# Substitutions in an antibody Fv directed at Streptomyces 5'-nucleotidase

Target, 5'-nucleotidase from Streptomyces: MTPDVWVRVNSAAFGGRMVRADTIEQVRWDRKTPQHLILTLHNGDEVHQDVRGGAPIDDMDDAEGDELAEHLVSAIARASDRPGGHILDLRRDEATGRLGWFRTPLVDKPWAE

Starting Fv, numbered sequentially along each chain: VH: QVQLVQSGAEVKKPGSSVKVSCKASGGTFRIRTVSWVRQAPGQGLEWMGWIIFKSGKTNYAQKFQGRVIITADESSNTAYMELNSLKSEDTAVYYCAKESMIGYDFDRPIYFGALSIWGQGTMVTVSS VL: DIVLTQTPLSLPVSLGDQASISCRSSQSLVNSFGSNYLHWYLQKPGQSPKLLIYKTSRRYSGVPDRFSGSGSGTDFTLKISRVEAEDLGVYFCSQSTQDLRSTFGAGTKLELK

The predicted pose of the binder on its target:
């Protein structure tokens, strides 16, 4: 059974798109381009996720950038262990201001059916 | 190129208070979480507490509970540490440092612990 | 509070030597994900501390690969494969596991023989 996990990727330069998680070969953060998280797909294509998340200034250090990349890998794994379809998108935690990957079910919400 | 710039050295009398500031400078960097650490002359490092700028939530080391007040001003990108009822043993260099939010708990991306960027330190001397 | 015990307190070396510094914790530092929140800092004379290693073994940006960290639970080690003059100073271990409250070891002074 193939998990139905999608990553919503948004970039000011390239717009938004949905990437199927099982096509992602590499996730990295590069200090030389700190505005993006870089996803390399199995065919070699690169997809960029803006990591400023609407923030006007850079507020990530290199440890936090690397941890955000690792969090996506973790979030994919955890979503794959759950039934149904899932969207992962980047959001800023209201309490801490920390960027992270949040899971939303693809299936209809109870109030939307 | 981002630096944490602290206020200047201070000389205080026992029983008084000191307030040290810590501001991010040299770029567009925004502080979200800061720790304060002190170092007495010739001694090791001693963690005092941290603050989350947005919520104002703090956590203080037991030793300083009741004497330390850490505050933040998100709009000015500045943290403050106030230490009250000063004693001669409070003579130290006081550092601020940016907390790196490392690691995540399940569906919540909140961890602290690594101090990735440090201020230059502020010498506070308490003498009678 | 968690107590960190560093050994040795002073480590005389010649340039080019391998150096090894131990940090022992009074309690396990593993979190619910199996990560150990043990960090290493270097403070050179007259300078602020600088982060070297976070989460036991992860080198911070710009840290040379001659630095490596290892360990788990209560026993942790920092190794320098070939000591250079710029490596001299005081090394501190730190933990941030219990209630997100940090503590530091007493320090290990790496100095020339």
């Amino acid at each position: 059974m193939t998990p139905d996990v999608w990553v919503r990727v948004n970039s000011a330069a390239f717009g938004g798109r949905m990437v199927r998680a099982d096509t992602i070969e590499q996730v990295r953060w590069d200090r030389k381009t700190p505005q993006h998280l870089i996803l390399t797909l199995h065919n070699g294509d690169e997809v960029h996720q803006d990591v400023r998340g609407g923030a006007p200034i850079d507020d990530m250090d290199d440890a936090e950038g690397d941890e955000l990349a690792e969090h996506l890998v973790s979030a994919i794994a955890r979503a794959s262990d759950r039934p149904g379809g899932h969207i992962l998108d980047l959001r800023r935690d209201e309490a801490t201001g920390r960027l992270g990957w949040f899971r939303t079910p693809l299936v209809d919400k109870p109030w939307a059916e | 190129q981002v630096q944490l710039v602290q206020s200047g050295a201070e000389v205080k009398k026992p029983g008084s208070s000191v307030k040290v500031s810590c501001k991010a400078s040299g770029g567009t960097f925004r502080i979200r979480t800061v720790s304060w650490v002190r170092q007495a002359p010739g001694q090791g490092l001693e963690w005092m507490g941290w603050i989350i700028f947005k919520s104002g939530k703090t956590n203080y080391a037991q030793k300083f509970q009741g004497r330390v007040i850490i505050t933040a001003d998100e709009s000015s990108n500045t943290a403050y540490m106030e230490l009250n009822s000063l004693k001669s043993e409070d003579t130290a260099v006081y550092y601020c440092a940016k907390e790196s939010m490392i690691g995540y708990d399940f569906d919540r991306p909140i961890y602290f612990g690594a101090l990735s960027i440090w201020g230059q330190g502020t010498m506070v001397t308490v003498s009678s | 509070d968690i107590v960190l015990t560093q050994t040795p307190l002073s480590l005389p070396v010649s340039l080019g030597d391998q150096a090894s510094i131990s940090c022992r914790s009074s309690q396990s530092l593993v979190n619910s994900f199996g990560s150990n929140y043990l960090h290493w800092y270097l403070q050179k004379p007259g300078q602020s501390p600088k982060l070297l290693i976070y989460k036991t073994s992860r080198r911070y940006s710009g840290v040379p690969d001659r630095f490596s960290g290892s360990g788990s639970g209560t026993d942790f080690t920092l190794k320098i494969s070939r000591v250079e003059a710029e490596d001299l100073g005081v090394y501190f271990c730190s933990q941030s596991t219990q209630d997100l409250r940090s503590t530091f070891g007493a320090g290990t002074k790496l100095e020339l023989k």

All structures and effects described here are computational predictions, and none was tested by experiment.

## CDR-H3 and CDR-L2 at the target helices

Valine in place of heavy-chain Ile102 was predicted to diminish binding. The isoleucine had only grazed target Ala63, Glu67 and Arg98, and the variant could not be placed reliably on the target. Such marginal contacts did not explain the cost of removing one methyl group. The starting design remained the running best.

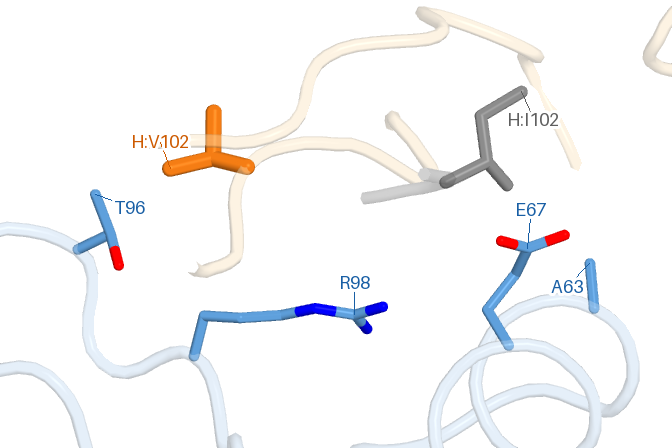
Valine (orange) in place of heavy-chain Ile102 (gray), overlaid on the earlier pose, with target Ala63, Glu67, Thr96 and Arg98 in blue. The close-ups each come from a single predicted structure, whose polar contacts are dashed; the discussion ignores those that don't recur across predictions.

Phenylalanine in place of light-chain Tyr60 left predicted binding essentially unchanged. Both rings lay against target Asp62 and Ala63, which suggested that this CDR-L2 position did not need the hydroxyl. Some CDR-H3 contacts shifted without net benefit, and the variant was not retained.

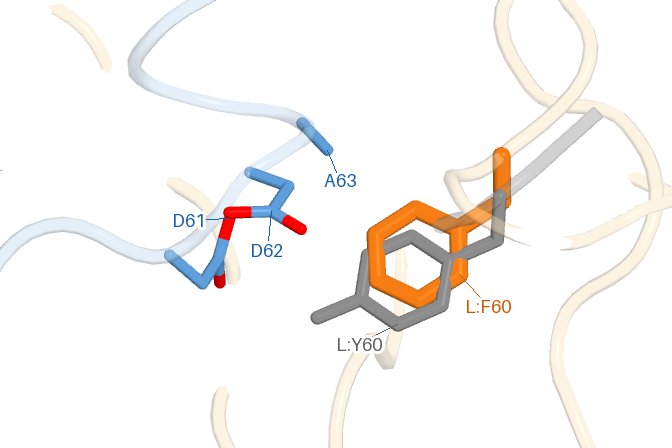
Phenylalanine in place of light-chain Tyr60, with target Asp61, Asp62 and Ala63.

Glutamate in place of heavy-chain Phe106, together with phenylalanine in place of light-chain Tyr60, was predicted to boost binding. Glutamate rested against target Arg78 as the ring had, while light-chain Phe60 kept its contact with target Ala63. Since the light-chain substitution alone had been neutral, the gain probably came from the glutamate. An acid should suit the positive surroundings of target Arg78 and Arg82, although no salt bridge appeared. Both substitutions entered the running best.

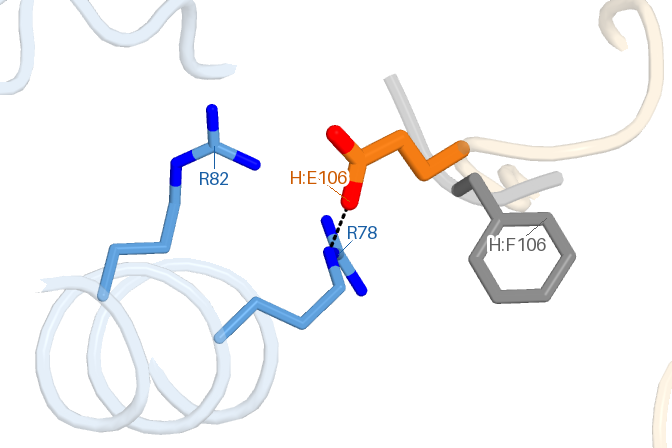
Glutamate in place of heavy-chain Phe106, with target Arg78 and Arg82.

## Contacts along the target's acidic stretch

Serine in place of heavy-chain Phe29 was strongly disfavored by the calculation. This CDR-H1 ring had lain against target Asp59 and Met60, and without it no dependable binding mode emerged. A small polar side chain probably could neither cover that surface nor support the loop as well.

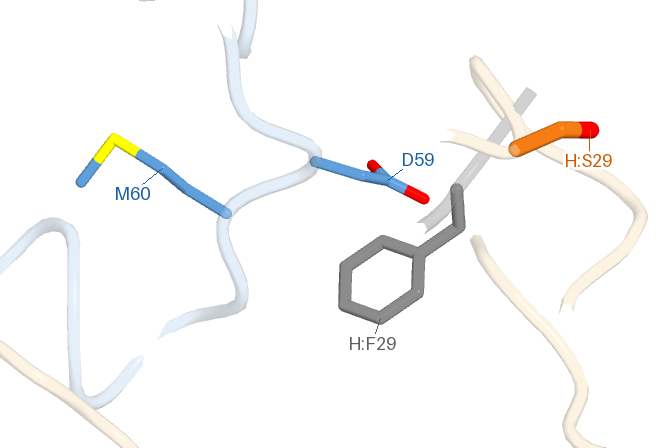
Serine in place of heavy-chain Phe29, with target Asp59 and Met60.

A variant with serines in place of heavy-chain Ile102 and Gly103, and glycine in place of light-chain Ser61, was predicted to bind much more weakly. In the running best, the isoleucine leaned on target Glu67, the glycine brushed the same residue, and light-chain Ser61 hydrogen-bonded to target Arg31 and Asp62. The variant's placement was uncertain. Loss of nonpolar bulk and loss of the light-chain hydroxyl were both plausible causes, but could not be separated.

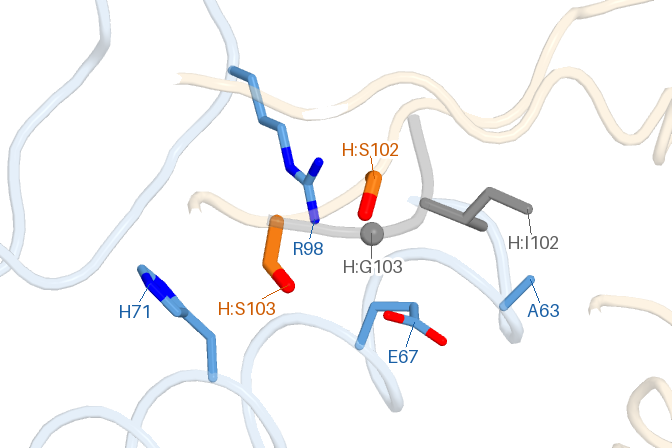
Serines in place of heavy-chain Ile102 and Gly103, overlaid on the earlier pose, with target Ala63, Glu67, His71 and Arg98.

Isoleucine in place of heavy-chain Tyr104 was predicted to diminish binding. The tyrosine had rested against target His71 and Arg98, whereas the variant gave no well-defined complex. A flat aromatic ring may suit those planar side chains better than a branched aliphatic group does.

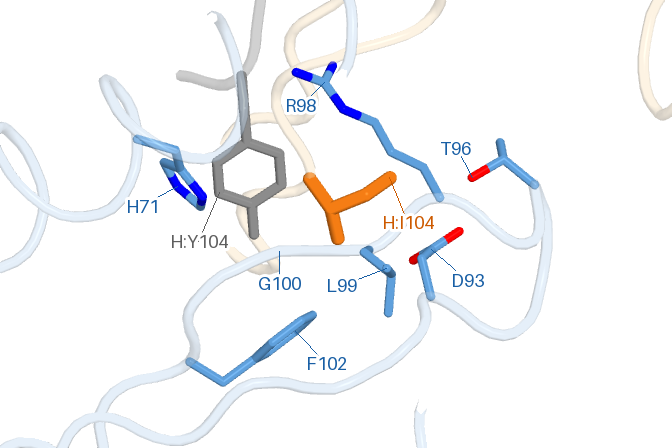
Isoleucine in place of heavy-chain Tyr104, overlaid on the earlier pose, with target residues including His71, Arg98 and Phe102.

The calculation strongly disfavored phenylalanine in place of heavy-chain Ser116 combined with glycine in place of light-chain Arg58. The serine had hydrogen-bonded to target Asp61, and the arginine had formed salt bridges with target Glu67 and Glu70. No reliable complex was obtained. Each substitution removed a polar partner of the acidic surface, so either could have been responsible. The running best stayed as it was.

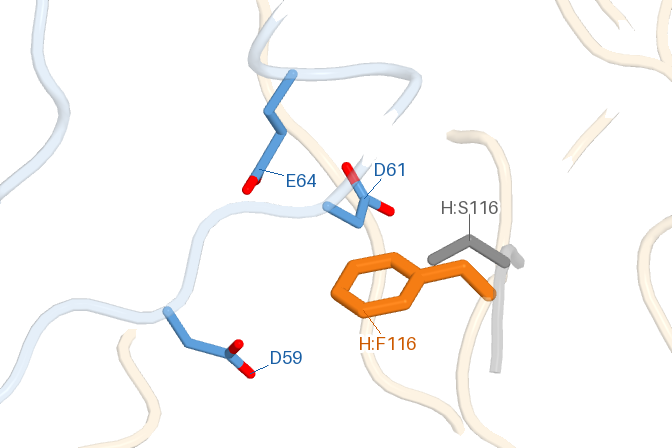
Phenylalanine in place of heavy-chain Ser116, with target Asp59, Asp61 and Glu64.

## The middle of CDR-H3

With leucine in place of heavy-chain Glu106, the Fv was predicted to bind far more weakly. The glutamate had lain against target Arg78, and the leucine variant could not be positioned with confidence. Glutamate had now outperformed both phenylalanine and leucine, consistent with a preference for negative charge over hydrophobic bulk near the target's arginines.

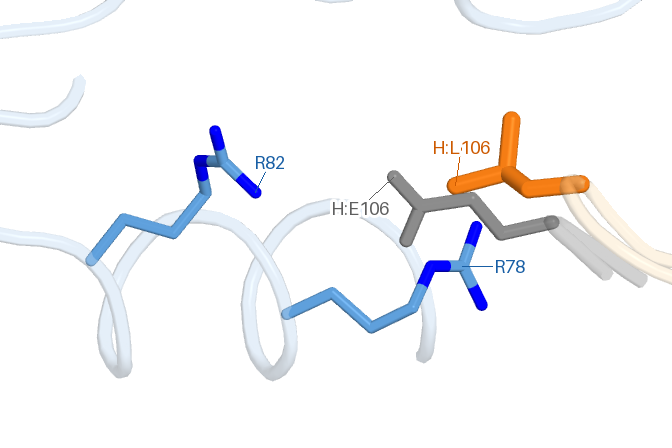
Leucine in place of heavy-chain Glu106, overlaid on the earlier pose, with target Arg78 and Arg82.

Proline in place of heavy-chain Gly103 was predicted to boost binding greatly. Where glycine had only skimmed target Glu67, the proline ring sat against Glu67, Leu68 and His71 on the target helix. Nearby, heavy-chain Glu99 gained a salt bridge to target Arg98, and heavy-chain Tyr104 a hydrogen bond to the backbone of target Asp93, although a few other packing contacts lapsed. Proline probably both filled space against the helix and restricted the loop to a shape suited to the site. This variant became the running best.

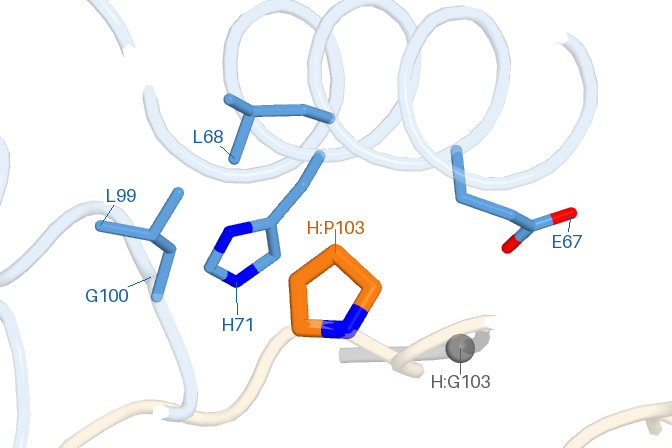
Proline in place of heavy-chain Gly103, with the earlier binder overlaid on the new pose, near target Glu67, Leu68 and His71.

Lysine in place of heavy-chain Glu99, tryptophan in place of heavy-chain Glu106 and histidine in place of light-chain Ser61 were together predicted to diminish binding sharply. The lysine gave up the salt bridge to target Arg98 and scarcely reached target Glu64. In the running best, heavy-chain Glu106 had come to lie against target Phe102 and Arg103; tryptophan preserved that packing but lost a salt bridge to Arg103 and a hydrogen bond to its backbone. The histidine kept the hydrogen bond to target Arg31 but not that to Asp62. Removing the acids paired with target arginines was a likely cause, though no substitution was isolated.

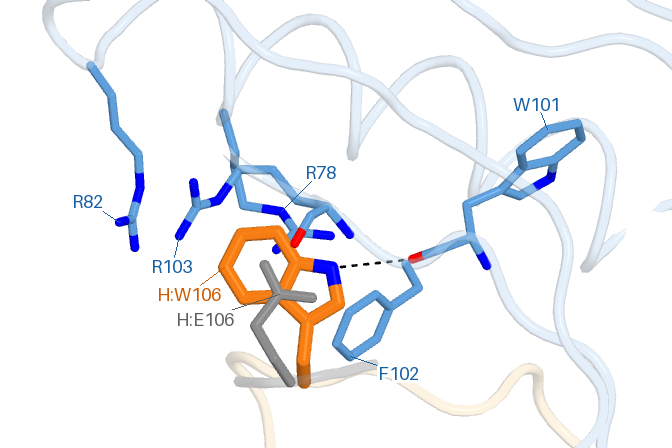
Tryptophan in place of heavy-chain Glu106, with target Arg78, Arg82, Trp101, Phe102 and Arg103.

## The surrounding loops and the flanks of CDR-H3

Threonine in place of light-chain Ser96 made no appreciable difference to predicted binding. Neither residue at this CDR-L3 position made lasting contact with the target, which fitted the neutral outcome of a conservative exchange. It was not carried forward.

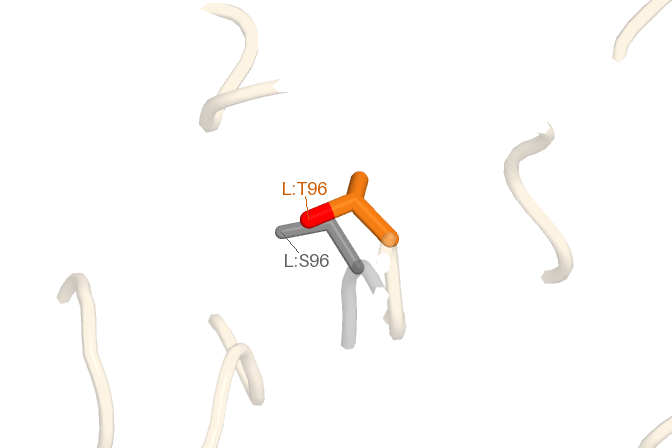
Threonine in place of light-chain Ser96, with no target residue close enough to be drawn.

Aspartate in place of heavy-chain Ser55, paired with isoleucine in place of light-chain Ser61, was disfavored by the calculation. In CDR-H2, a hydrogen bond to the backbone of target Ala95 gave way to a glancing contact. The isoleucine still touched target Arg31 and Asp62 but lacked serine's hydrogen bonds to them. Both substitutions removed a bonding hydroxyl, and either loss may have mattered.

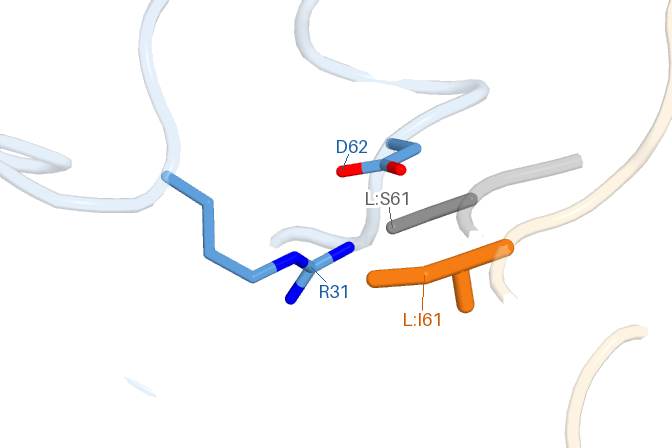
Isoleucine in place of light-chain Ser61, with target Arg31 and Asp62.

A heavy-chain variant with isoleucine in place of Pro103, glutamine in place of Arg108 and tryptophan in place of Tyr111 was predicted to bind much more weakly. The replaced residues had supplied, respectively, the ring against the target helix, a hydrogen bond to target Ser74 and a backbone hydrogen bond to target Arg98. The new complex was too uncertain to interpret. The earlier gain from proline made its removal a reasonable suspect, but the other substitutions could have contributed.

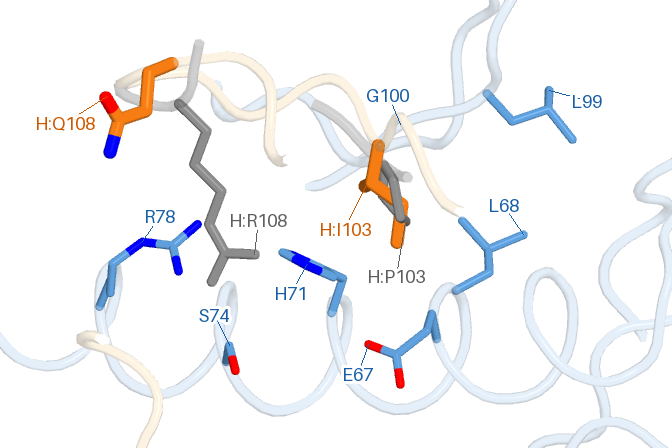
Isoleucine and glutamine in place of heavy-chain Pro103 and Arg108, with target residues including Glu67, His71, Ser74 and Arg78.

With tyrosine in place of heavy-chain Thr28, predicted binding stayed about the same. The threonine had made main-chain hydrogen bonds with target Ile57 and Asp58 and a hydrogen bond to Asp59, whereas tyrosine only brushed Ile57 and Asp58. New contacts of heavy-chain Arg30 with target Pro56 and of heavy-chain Ser100 with target Glu64 may have compensated. The running best kept threonine.

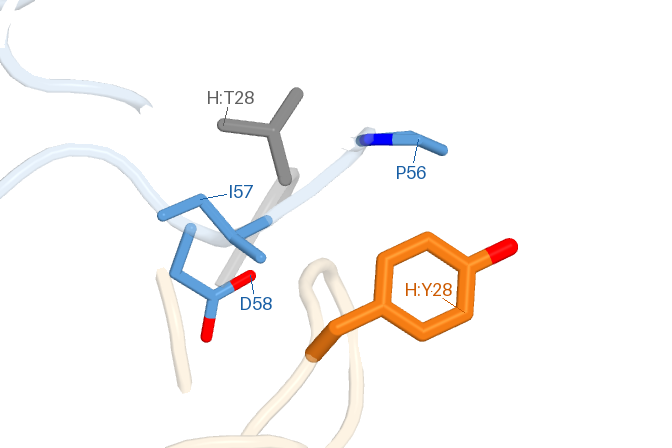
Tyrosine in place of heavy-chain Thr28, with the earlier binder overlaid on the new pose, near target Pro56, Ile57 and Asp58.

## The heavy chain around target Arg98

A heavy-chain variant with leucine in place of Met101, valine in place of Ile102 and proline in place of Tyr111 was predicted to bind more tightly. Leucine kept the backbone hydrogen bond to target Glu64 and the packing against Glu64 and Arg98, but lost contact with target Leu99. Valine exchanged a contact with target Glu67 for a backbone hydrogen bond to Arg98, while proline gave up the tyrosine's backbone bond to that arginine. Light-chain Tyr37 also gained a hydrogen bond to target Glu67.

Contacts were lost elsewhere as well, and no single substitution could be credited. The same valine had been disfavored alone in the starting design, so its effect either depended on its neighbors or was outweighed by them. All three substitutions entered the running best.

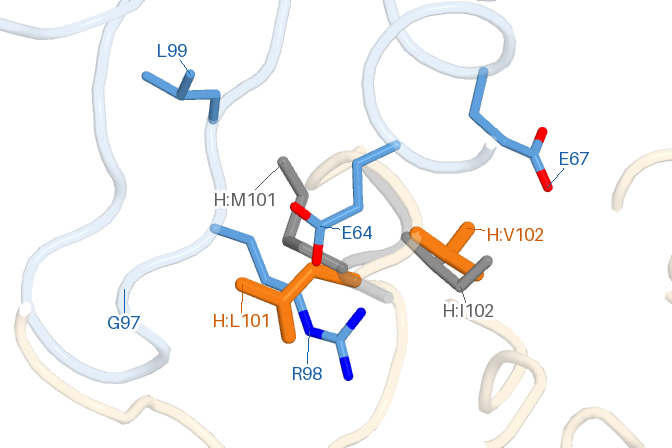
Leucine and valine in place of heavy-chain Met101 and Ile102, with target Glu64, Glu67, Gly97, Arg98 and Leu99.

Valine in place of heavy-chain Thr33, with isoleucine in place of heavy-chain Tyr104, was predicted to diminish binding. Neither threonine nor valine engaged the target persistently. Isoleucine preserved the tyrosine's contacts with target Asp93, Arg98 and Phe102 and its main-chain bond with Leu99, but lost its backbone hydrogen bond to target His71. Heavy-chain Asp107 also lost a salt bridge to target Arg78, suggesting a shift in the loop. The variant was set aside.

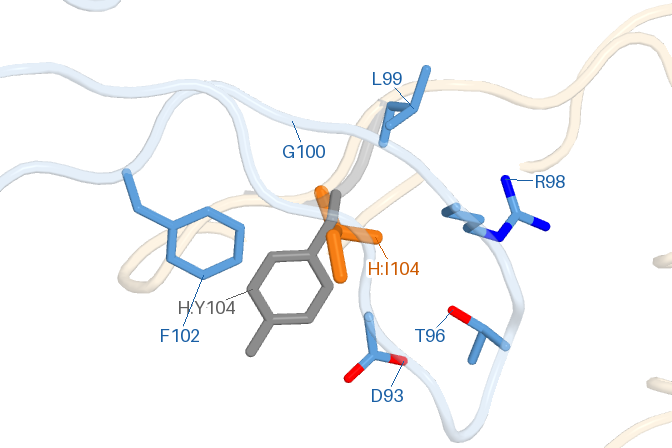
Isoleucine in place of heavy-chain Tyr104, with target residues including Asp93, Arg98, Leu99 and Phe102.

Isoleucines in place of heavy-chain Lys54 and Tyr104 were disfavored by the calculation. Heavy-chain position 54 stayed at the fringe of the target loop around Glu94 and Ala95, while position 104 again lost its bond to target His71. Every variant containing heavy-chain Ile104 had fared worse, which pointed to a preference for tyrosine, although the accompanying substitutions were never examined alone.

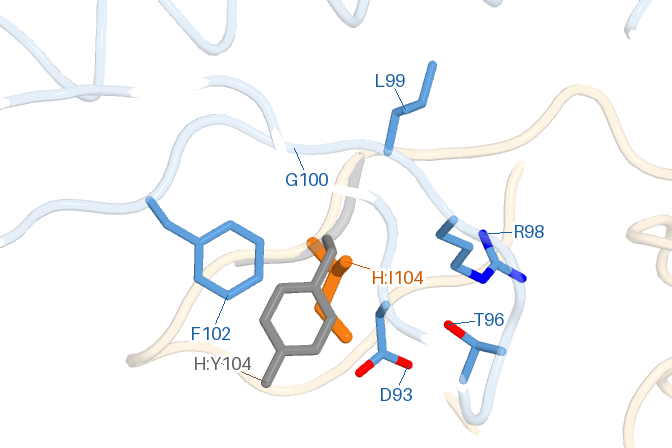
Isoleucine in place of heavy-chain Tyr104, near target Asp93, Thr96, Arg98 and Phe102.

## The interface as a whole

The best design overall carried heavy-chain Leu101, Val102, Pro103, Glu106 and Pro111 with light-chain Phe60, and was predicted to bind far more tightly than the starting Fv.

Its sequence was: VH: QVQLVQSGAEVKKPGSSVKVSCKASGGTFRIRTVSWVRQAPGQGLEWMGWIIFKSGKTNYAQKFQGRVIITADESSNTAYMELNSLKSEDTAVYYCAKESLVPYDEDRPIPFGALSIWGQGTMVTVSS VL: DIVLTQTPLSLPVSLGDQASISCRSSQSLVNSFGSNYLHWYLQKPGQSPKLLIYKTSRRFSGVPDRFSGSGSGTDFTLKISRVEAEDLGVYFCSQSTQDLRSTFGAGTKLELK

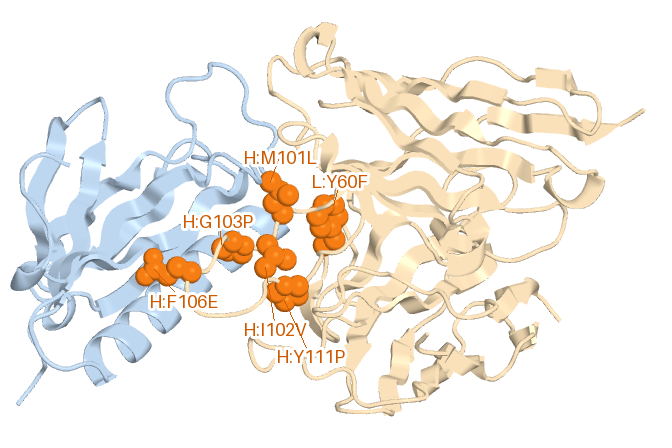
The final complex, with the target pale blue, the binder pale orange and side chains that differ from the start as orange spheres.

The predictions favored a binder whose CDR-H3 fitted against both the target helix bearing Glu67 and His71 and the strand bearing Arg98. In the heavy chain, the clearest preferences were for proline at 103, tyrosine at 104 and glutamate at 106, supported by phenylalanine at 29 in CDR-H1. Heavy-chain Leu101, Val102 and Pro111 were favored as a set.

The favored design also matched the target's charges, although many of these pairings were not probed individually. Heavy-chain Glu99 met target Arg98, and the acids at heavy-chain positions 105 to 107 faced target Arg78, Arg82 and Arg103. The target's acidic stretch from Asp59 to Glu70 was met by heavy-chain Arg32 and Lys98, light-chain Lys55 and Arg58, and the small hydroxyl side chains of heavy-chain Ser116 and light-chain Ser61. Light-chain position 60 accepted either tyrosine or phenylalanine.

The predictions argued against serine at heavy-chain position 29, isoleucine at 104 and hydrophobic side chains at 106. They also disfavored the combinations that removed heavy-chain Pro103, the salt-bridging heavy-chain Glu99 or light-chain Arg58, or the serines that hydrogen-bonded to the target.